A leucine on a helix of TniQ, a Pseudomonas protein, lies where the CDR1 and CDR3 loops of a nanobody converge. Charged side chains share its helix, and a hydrophobic strand runs nearby. All structures and binding effects described here are computed, with each design ranked by a model's assessment of its interface.

The TniQ target has the sequence: MVEDLLPILRDRYPEFFSHAPLREIGCLPGWRGLLDELCGALTTYLKAHPEVPQVRARQVKEKFGGLRFYYSGGDATCRELIARAEERSLATCEVCGRAGMLGGEDWLRVRCLEHVNWLPPSDCA

The starting nanobody, numbered sequentially along its chain, is: QVQLQESGGGLVQPGGSLRLSCAASGSISSISFVGWYRQPPGKQREWVATIYSDGGTEYADSVKGRFAISRDNAKNTVYLQMNDLKPEDTAVYYCNALKGRQPSWGQGTQVTVSS

Predicted structure:
């Protein structure tokens, strides 16, 4: 069983995750740290700029090996913070959060050297 | 695709220092990140350090505090400053970069730490 990050993120950042029909975080747990860092940076920025519409996550998943964070609200600065997190995901092992490399032929994924051949448990598919 | 060339390797005594360079054939400012890896004799390649487009850096625990990664966009070069070198740092060092979804590797530079 691969743990879903949504309960953790919803508990820590309800403003971003509690108001949409979001049912899961569609990536492996290794990106927990970068998502937490992103949400912390967004929180700091939005508190300083109350005129900016609240950011709300609509879909968060892996796509073509990298993090994709779809959202409503925010401004250009929020977009830049999110783009930074998406860039870092391309160097972050999706399984464990250590440094990783983009690989795969038919299914792009980012894995550290220890997890290049890692497969999810079959009952999670 | 970016072409990468490492240089600056050599023989050094324990406790010494070396600075490796990773020169890119294209604009390094458009590269998502540059990483350093190393392959010790008879062992698998391992990650050493990464620098991101925003200047952020990360290090493997085994080198943290001793190695420093930096970039010079004007020279299209990333550096790895290696201080307090130890025999276990002996390896071929490779730089790696990602532009878009296309990774690139250099050919490697040998670092030997021996008394």
């Amino acid at each position: 069983m691969v743990e879903d990050l949504l309960p953790i993120l919803r508990d820590r950042y309800p403003e971003f995750f509690s108001h949409a029909p979001l049912r899961e975080i569609g990536c492996l747990p290794g990106w927990r740290g970068l998502l937490d860092e992103l949400c912390g940076a967004l929180t700091t920025y939005l508190k300083a700029h109350p005129e900016v519409p609240q950011v709300r996550a609509r879909q968060v998943k892996e796509k073509f090996g990298g993090l994709r964070f779809y959202y409503s609200g925010g401004d250009a600065t929020c977009r830049e913070l999110i783009a930074r997190a998406e860039e870092r995901s391309l160097a972050t092992c999706e399984v464990c959060g250590r440094a990783g490399m983009l690989g795969g032929e038919d299914w792009l994924r980012v894995r550290c050297l220890e997890h290049v051949n890692w497969l999810p448990p079959s009952d999670c598919a | 695709q970016v072409q990468l060339q490492e240089s600056g390797g050599g023989l050094v005594q324990p406790g010494g220092s070396l600075r490796l360079s990773c020169a890119a054939s294209g604009s390094i400012s458009s590269i998502s990140f540059v990483g350093w890896y190393r392959q010790p004799p008879g062992k698998q390649r391992e990650w050493v350090a990464t620098i991101y487009s925003d200047g952020g850096t990360e290090y493997a625990d085994s080198v943290k505090g001793r190695f420093a990664i930096s970039r010079d966009n004007a020279k299209n070069t990333v550096y790895l400053q290696m201080n307090d070198l130890k025999p276990e740092d002996t390896a071929v060092y490779y730089c790696n970069a990602l532009k878009g979804r296309q990774p690139s590797w250099g050919q490697g530079t040998q670092v030997t730490v021996s008394s």

That leucine is the target's L90, covered by the binder's F33, L98 and R101. From CDR2, Y52 rests on the target's R88 and A91, while D54 forms salt bridges with its R84 and R88. The binder's framework residues Y37 and W105 meet the target's M101, and W47 meets its A99. Each round mutates the best design so far, called the template.

The first round changes S to N at position 32, F to N at position 33 and R to Y at position 101, and ranks worse. N32 shifts from the target's E87 to L90, and N33 only grazes L90 and A91, which the phenylalanine covered. Y101 hydrogen-bonds to the target's R68 instead of the F64 backbone. Losing the ring at 33 is a plausible cause, though untested alone.

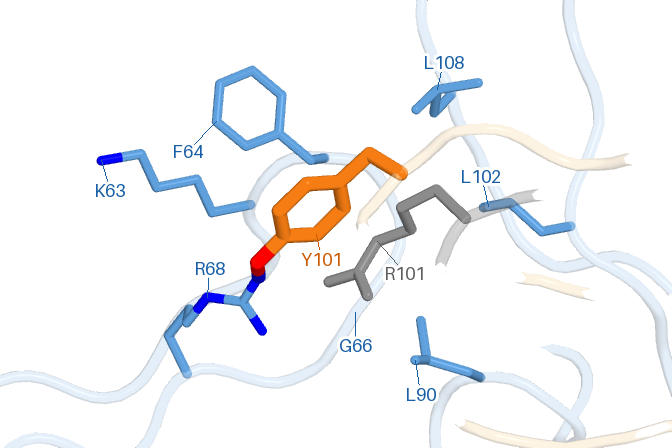
R to Y at position 101 near the target's F64, R68 and L90, with the old side chain gray, the new one orange and target residues blue. Each close-up shows one of several predicted models, with close polar atoms joined by dashes; the description keeps to bonds found in a majority of the models.

With I to V at position 28, S to R at position 32 and Y to F at position 52, the design ranks better and becomes the template. In CDR1, R32 lies along the target's E87 and L90 and forms a salt bridge with E87. F52 keeps the tyrosine's packing without its hydroxyl, position 28 stays off the target, and the binder's S53 loses its hydrogen bond to E87. No single mutation can be credited.

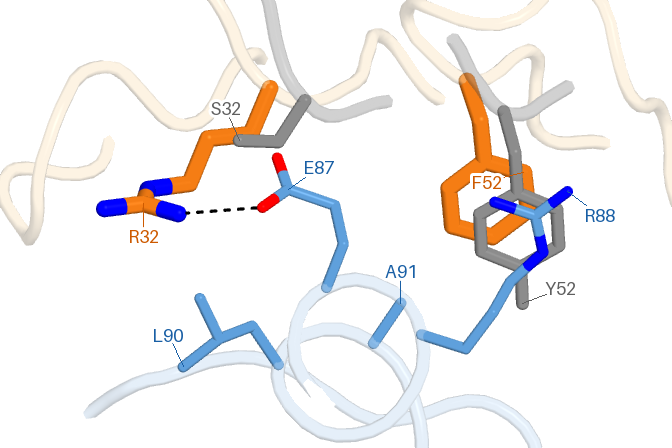
Y to F at position 52 and S to R at position 32, beside the target's E87, R88, L90 and A91.

R to K at position 32, together with F to W at position 52, ranks far worse. The lysine keeps the charge but contacts only the target's L90. The tryptophan extends its packing to E87, and the binder's S53 regains hydrogen bonding there. These contacts leave so large a fall unexplained, although the bigger ring may fit the helix poorly.

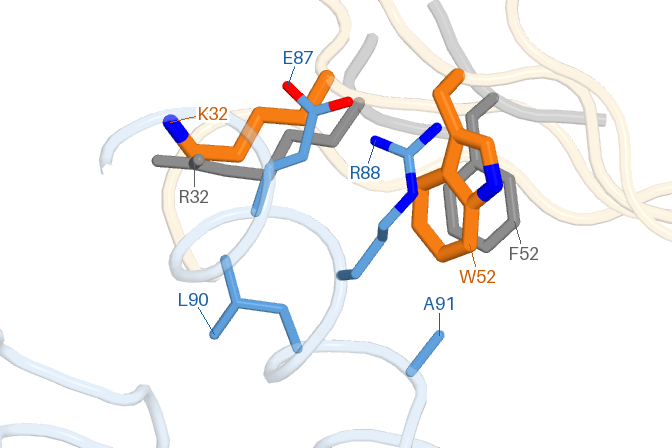
F to W at position 52 and R to K at position 32, with the target's E87, R88, L90 and A91.

The next round combines R to K at position 32, L to T at position 98 and R to F at position 101. It ranks far worse. K32 scarcely reaches the target's E87, and the short, polar T98 leaves L90 and L102. F101 still packs against the target's F64, L102 and L108, but gives up L90 and the backbone hydrogen bond. Uncovering L90 probably contributes.

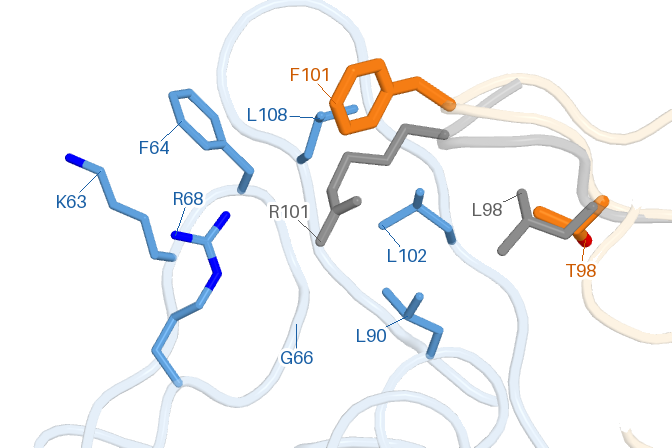
R to F at position 101 and L to T at position 98, among the target's F64, L90, L102 and L108.

Changing R to Y at position 101 and Q to E at position 102 leaves the rank about the same, and the template stays. Y101 packs on the target's L90 and L102, and replaces an unfavorable approach between positive charges with a hydrogen bond to R68. This may offset the lost bond to F64. Binder position 102 makes no lasting contact either way, and the binder's R32 loses its salt bridge.

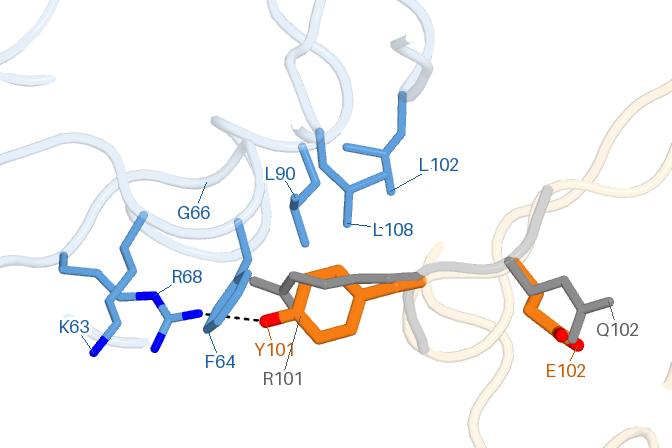
R to Y at position 101 and Q to E at position 102, near the target's R68, L90 and L102.

A variant with D to S at position 54, E to D at position 58 and R to S at position 101 ranks far worse. The model cannot place it reliably, so only the old contacts offer clues. Serine can reproduce neither D54's salt bridges to the target's R84 and R88 nor R101's reach across the hydrophobic patch. The binder's E58 only brushed R88.

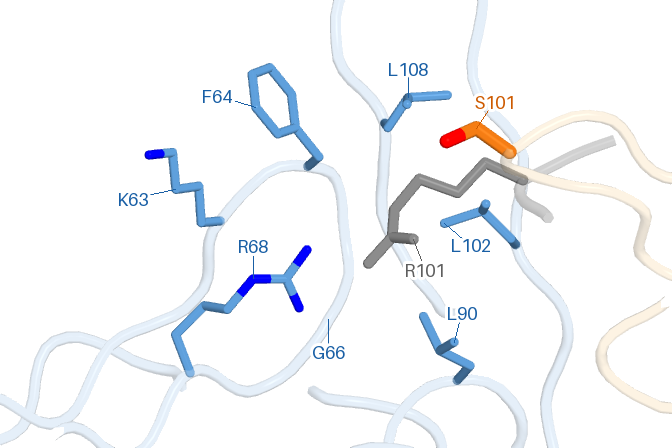
R to S at position 101, with the target's F64, L90, L102 and L108.

F to G at position 52 and L to H at position 98 also rank far worse, with no dependable binding geometry. Glycine removes the ring that covered the target's R88 and A91, while histidine brings a polar ring to the spot facing L90 and L102. Either could undermine hydrophobic packing.

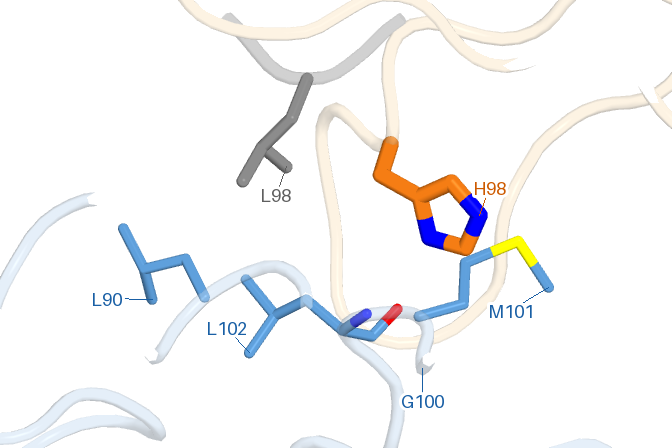
L to H at position 98, overlaid on the earlier design's pose beside the target's L90, M101 and L102.

On its own, R to Y at position 101 ranks about level with the template and is not kept. The ring takes over the arginine's packing on the target's F64, L102 and L108, and its polar end meets R68. Positive charge thus appears dispensable here, which points to the CDR1 mutations as the likelier trouble in the first round. R32's salt bridge again disappears without a net penalty, while the binder's S53 bonds to E87.

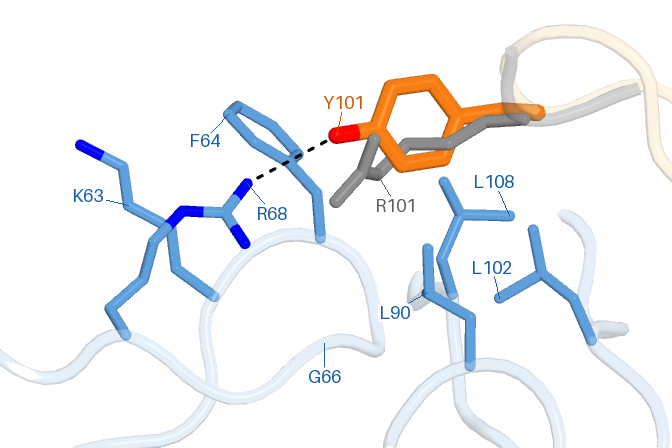
R to Y at position 101, with the target's F64, R68, L102 and L108.

When G to Q at position 56 accompanies L to F at position 98, the design ranks far worse. Its placement on the target is uncertain. Phenylalanine preserves hydrophobicity but may be too bulky against the target's L90 and L102. Alternatively, the CDR2 turn, which passes lightly by R88, may need the flexibility of glycine.

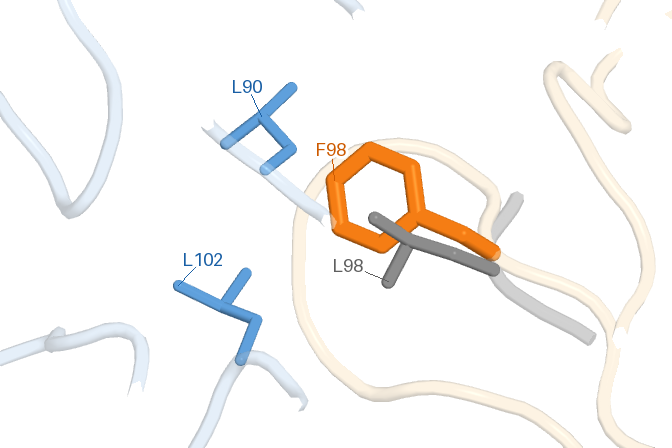
L to F at position 98, facing the target's L90 and L102.

The single mutation D to E at position 54 ranks worse. Aspartate pairs with the target's R84 and R88, whereas glutamate makes only glancing contact with them. Since the charge is unchanged, the extra methylene probably carries the carboxylate out of position. A salt bridge depends on geometry as well as charge.

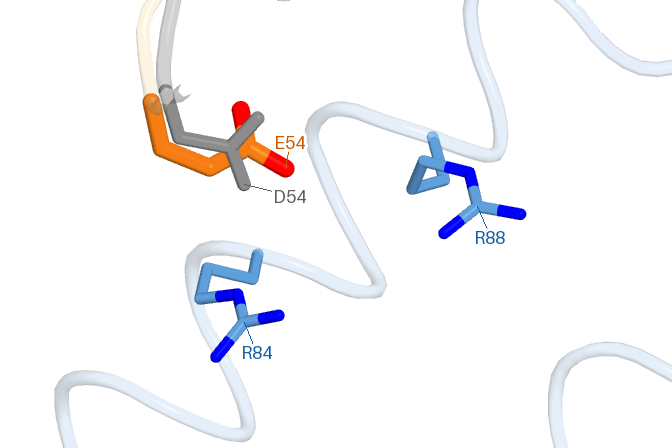
D to E at position 54, beside the target's R84 and R88.

V to M at position 34 with E to Q at position 58 ranks better, giving a new template. Position 34 has no stable target contact before or after, and Q58 skims the target's R88 just as the glutamate did. The binder's R101 no longer sits close to the target's R68, which may ease repulsion, but the mutated residues' own contacts do not explain the gain.

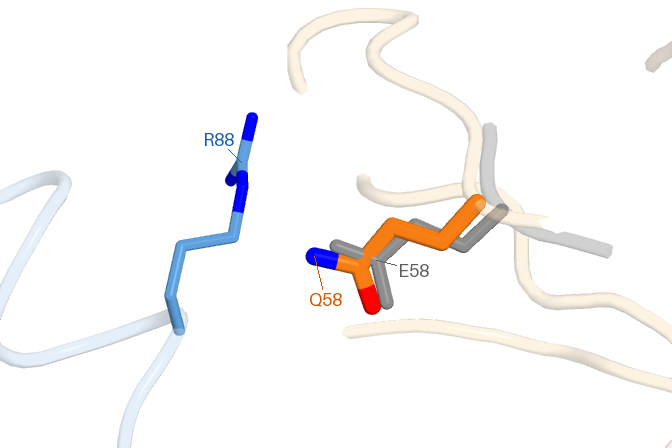
E to Q at position 58, near the target's R88.

F to W at position 33, paired with A to L at position 97, ranks far worse. W33 stays on the target's L90 and A91 and adds a hydrogen bond to the L90 backbone, but loses the phenylalanine's contact with M101. L97 loses the alanine's faint contact with that methionine, and the binder's R32 leaves E87. The added bulk may disturb a close fit.

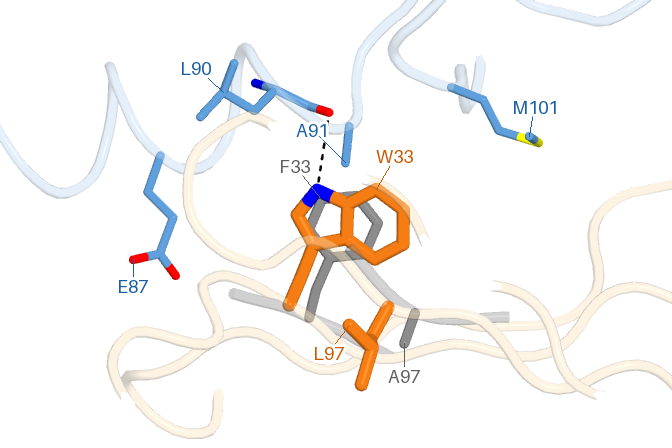
F to W at position 33 and A to L at position 97, with the target's E87, L90, A91 and M101.

Another round brings R to N at position 32, D to H at position 54 and R to A at position 101. The variant ranks far worse, and no trustworthy complex emerges. Shortening the arginines removes reach toward the target's E87, L90, L102 and L108, while histidine offers R84 and R88 no negative charge. The effects cannot be separated.

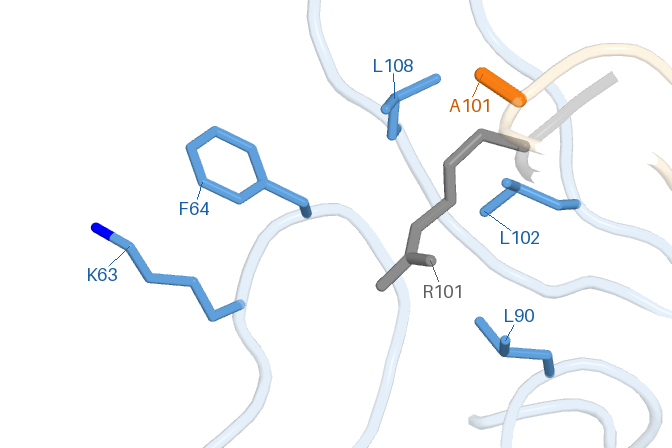
R to A at position 101, among the target's F64, L90, L102 and L108.

With P to H at position 103 alone, the design ranks better and takes over as the template. This CDR3 proline hardly met the target's M101 and L102. Histidine packs on both and hydrogen-bonds to the L102 backbone, probably suiting a strand that offers both nonpolar side chains and a free polar group. Elsewhere, the binder's Q44 reaches the target's L113, and F33 and F52 settle against E87. R32 loses its salt bridge, and L98 retains only L90.

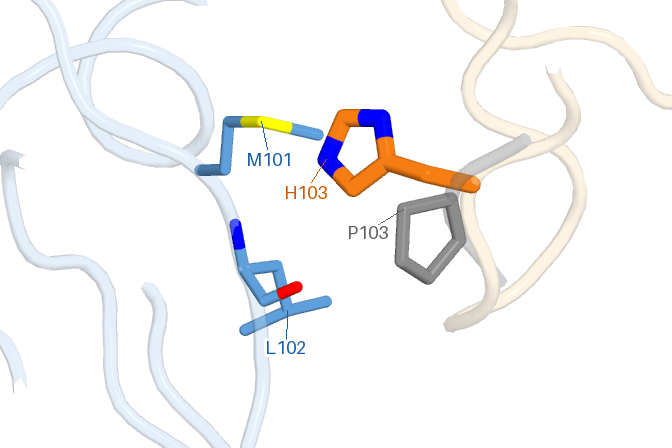
P to H at position 103, against the target's M101 and L102.

L to P at position 98 ranks far worse. Proline loses the leucine's packing on the target's L90, and the binder's Q44 comes away from L113. This isolated mutation shows that the position matters to the prediction, presumably through hydrophobic contact, the shape of CDR3, or both.

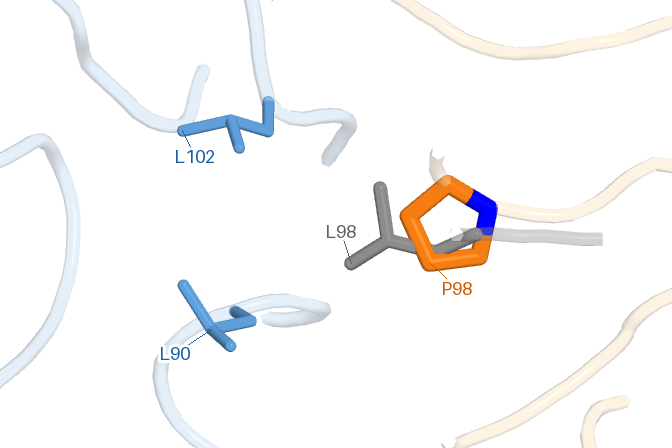
L to P at position 98, near the target's L90 and L102.

Combining R to Q at position 32 with F to D at position 33 gives a design that ranks far worse and has no well-defined pose. R32 had packed on the target's L90, and F33 on E87, L90 and A91. Aspartate removes the ring and would put negative charge beside E87, a likely mismatch on both counts.

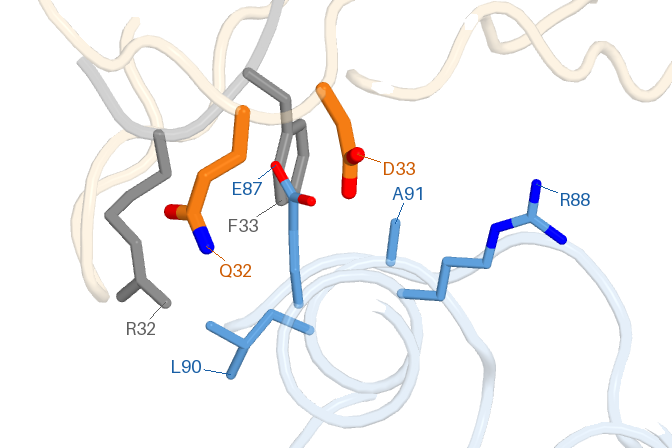
F to D at position 33 and R to Q at position 32, with the target's E87, L90 and A91.

Two tyrosines enter through F to Y at position 33 and N to Y at position 96, and the result ranks far worse. Like the earlier tryptophan, Y33 packs on the target's L90 and A91 and bonds to the L90 backbone, but it gives up E87. Y96 packs on the target's M101, which asparagine only brushed. The new contacts do not account for the fall, though crowding is possible.

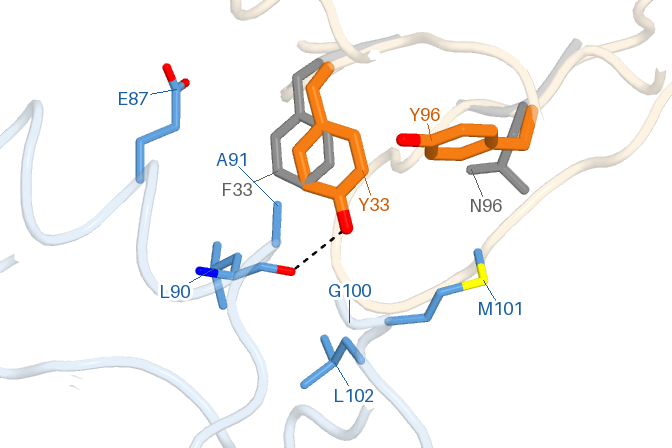
F to Y at position 33 and N to Y at position 96, beside the target's L90, A91 and M101.

F to I at position 52, by itself, ranks far worse. The model finds no convincing arrangement for the complex. The flat ring had spanned the target's E87, R88 and A91, and a branched aliphatic side chain probably cannot cover the same face. Hydrophobicity alone seems insufficient.

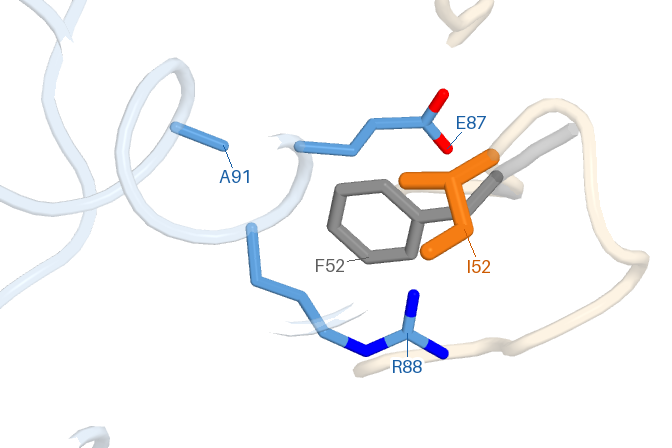
F to I at position 52, superimposed on the earlier design's pose with the target's E87, R88 and A91.

The best design overall is the template that gained H103. It also carries V28, R32, M34, F52 and Q58, ranks far better than the starting nanobody, and has a confidently predicted interface.

Its sequence is: QVQLQESGGGLVQPGGSLRLSCAASGSVSSIRFMGWYRQPPGKQREWVATIFSDGGTQYADSVKGRFAISRDNAKNTVYLQMNDLKPEDTAVYYCNALKGRQHSWGQGTQVTVSS

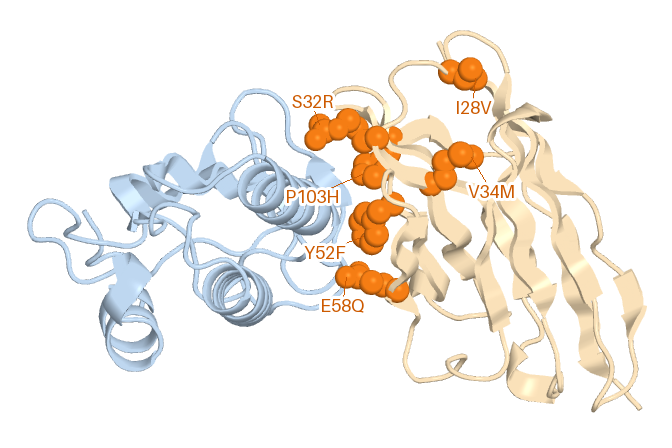
The final complex, with the target pale blue, the binder pale orange and side chains that differ from the start shown as orange spheres.

The predictions favor a binder that covers the target's helix around L90 and A91 with closely fitted hydrophobic side chains: phenylalanine at binder positions 33 and 52, and leucine at 98. Aspartate at 54 suits the target's R84 and R88. Histidine at 103 engages the target's M101 and L102 strand, alongside the framework's Y37 and W105. Binder position 101 accepts arginine or tyrosine, both large enough to cover the target's F64, L102 and L108. Arginine at 32 belongs to the best design, but its salt bridge to E87 appears optional.

The clearest mutations to avoid are isoleucine at 52, proline at 98 and glutamate at 54, each of which ranks worse alone. Smaller polar residues or larger rings at 33, and small residues at 101, are also disfavored, although they appear only in combination with other mutations. On this surface, the predictions reward side chains of the fitting size and shape more consistently than added hydrogen bonds.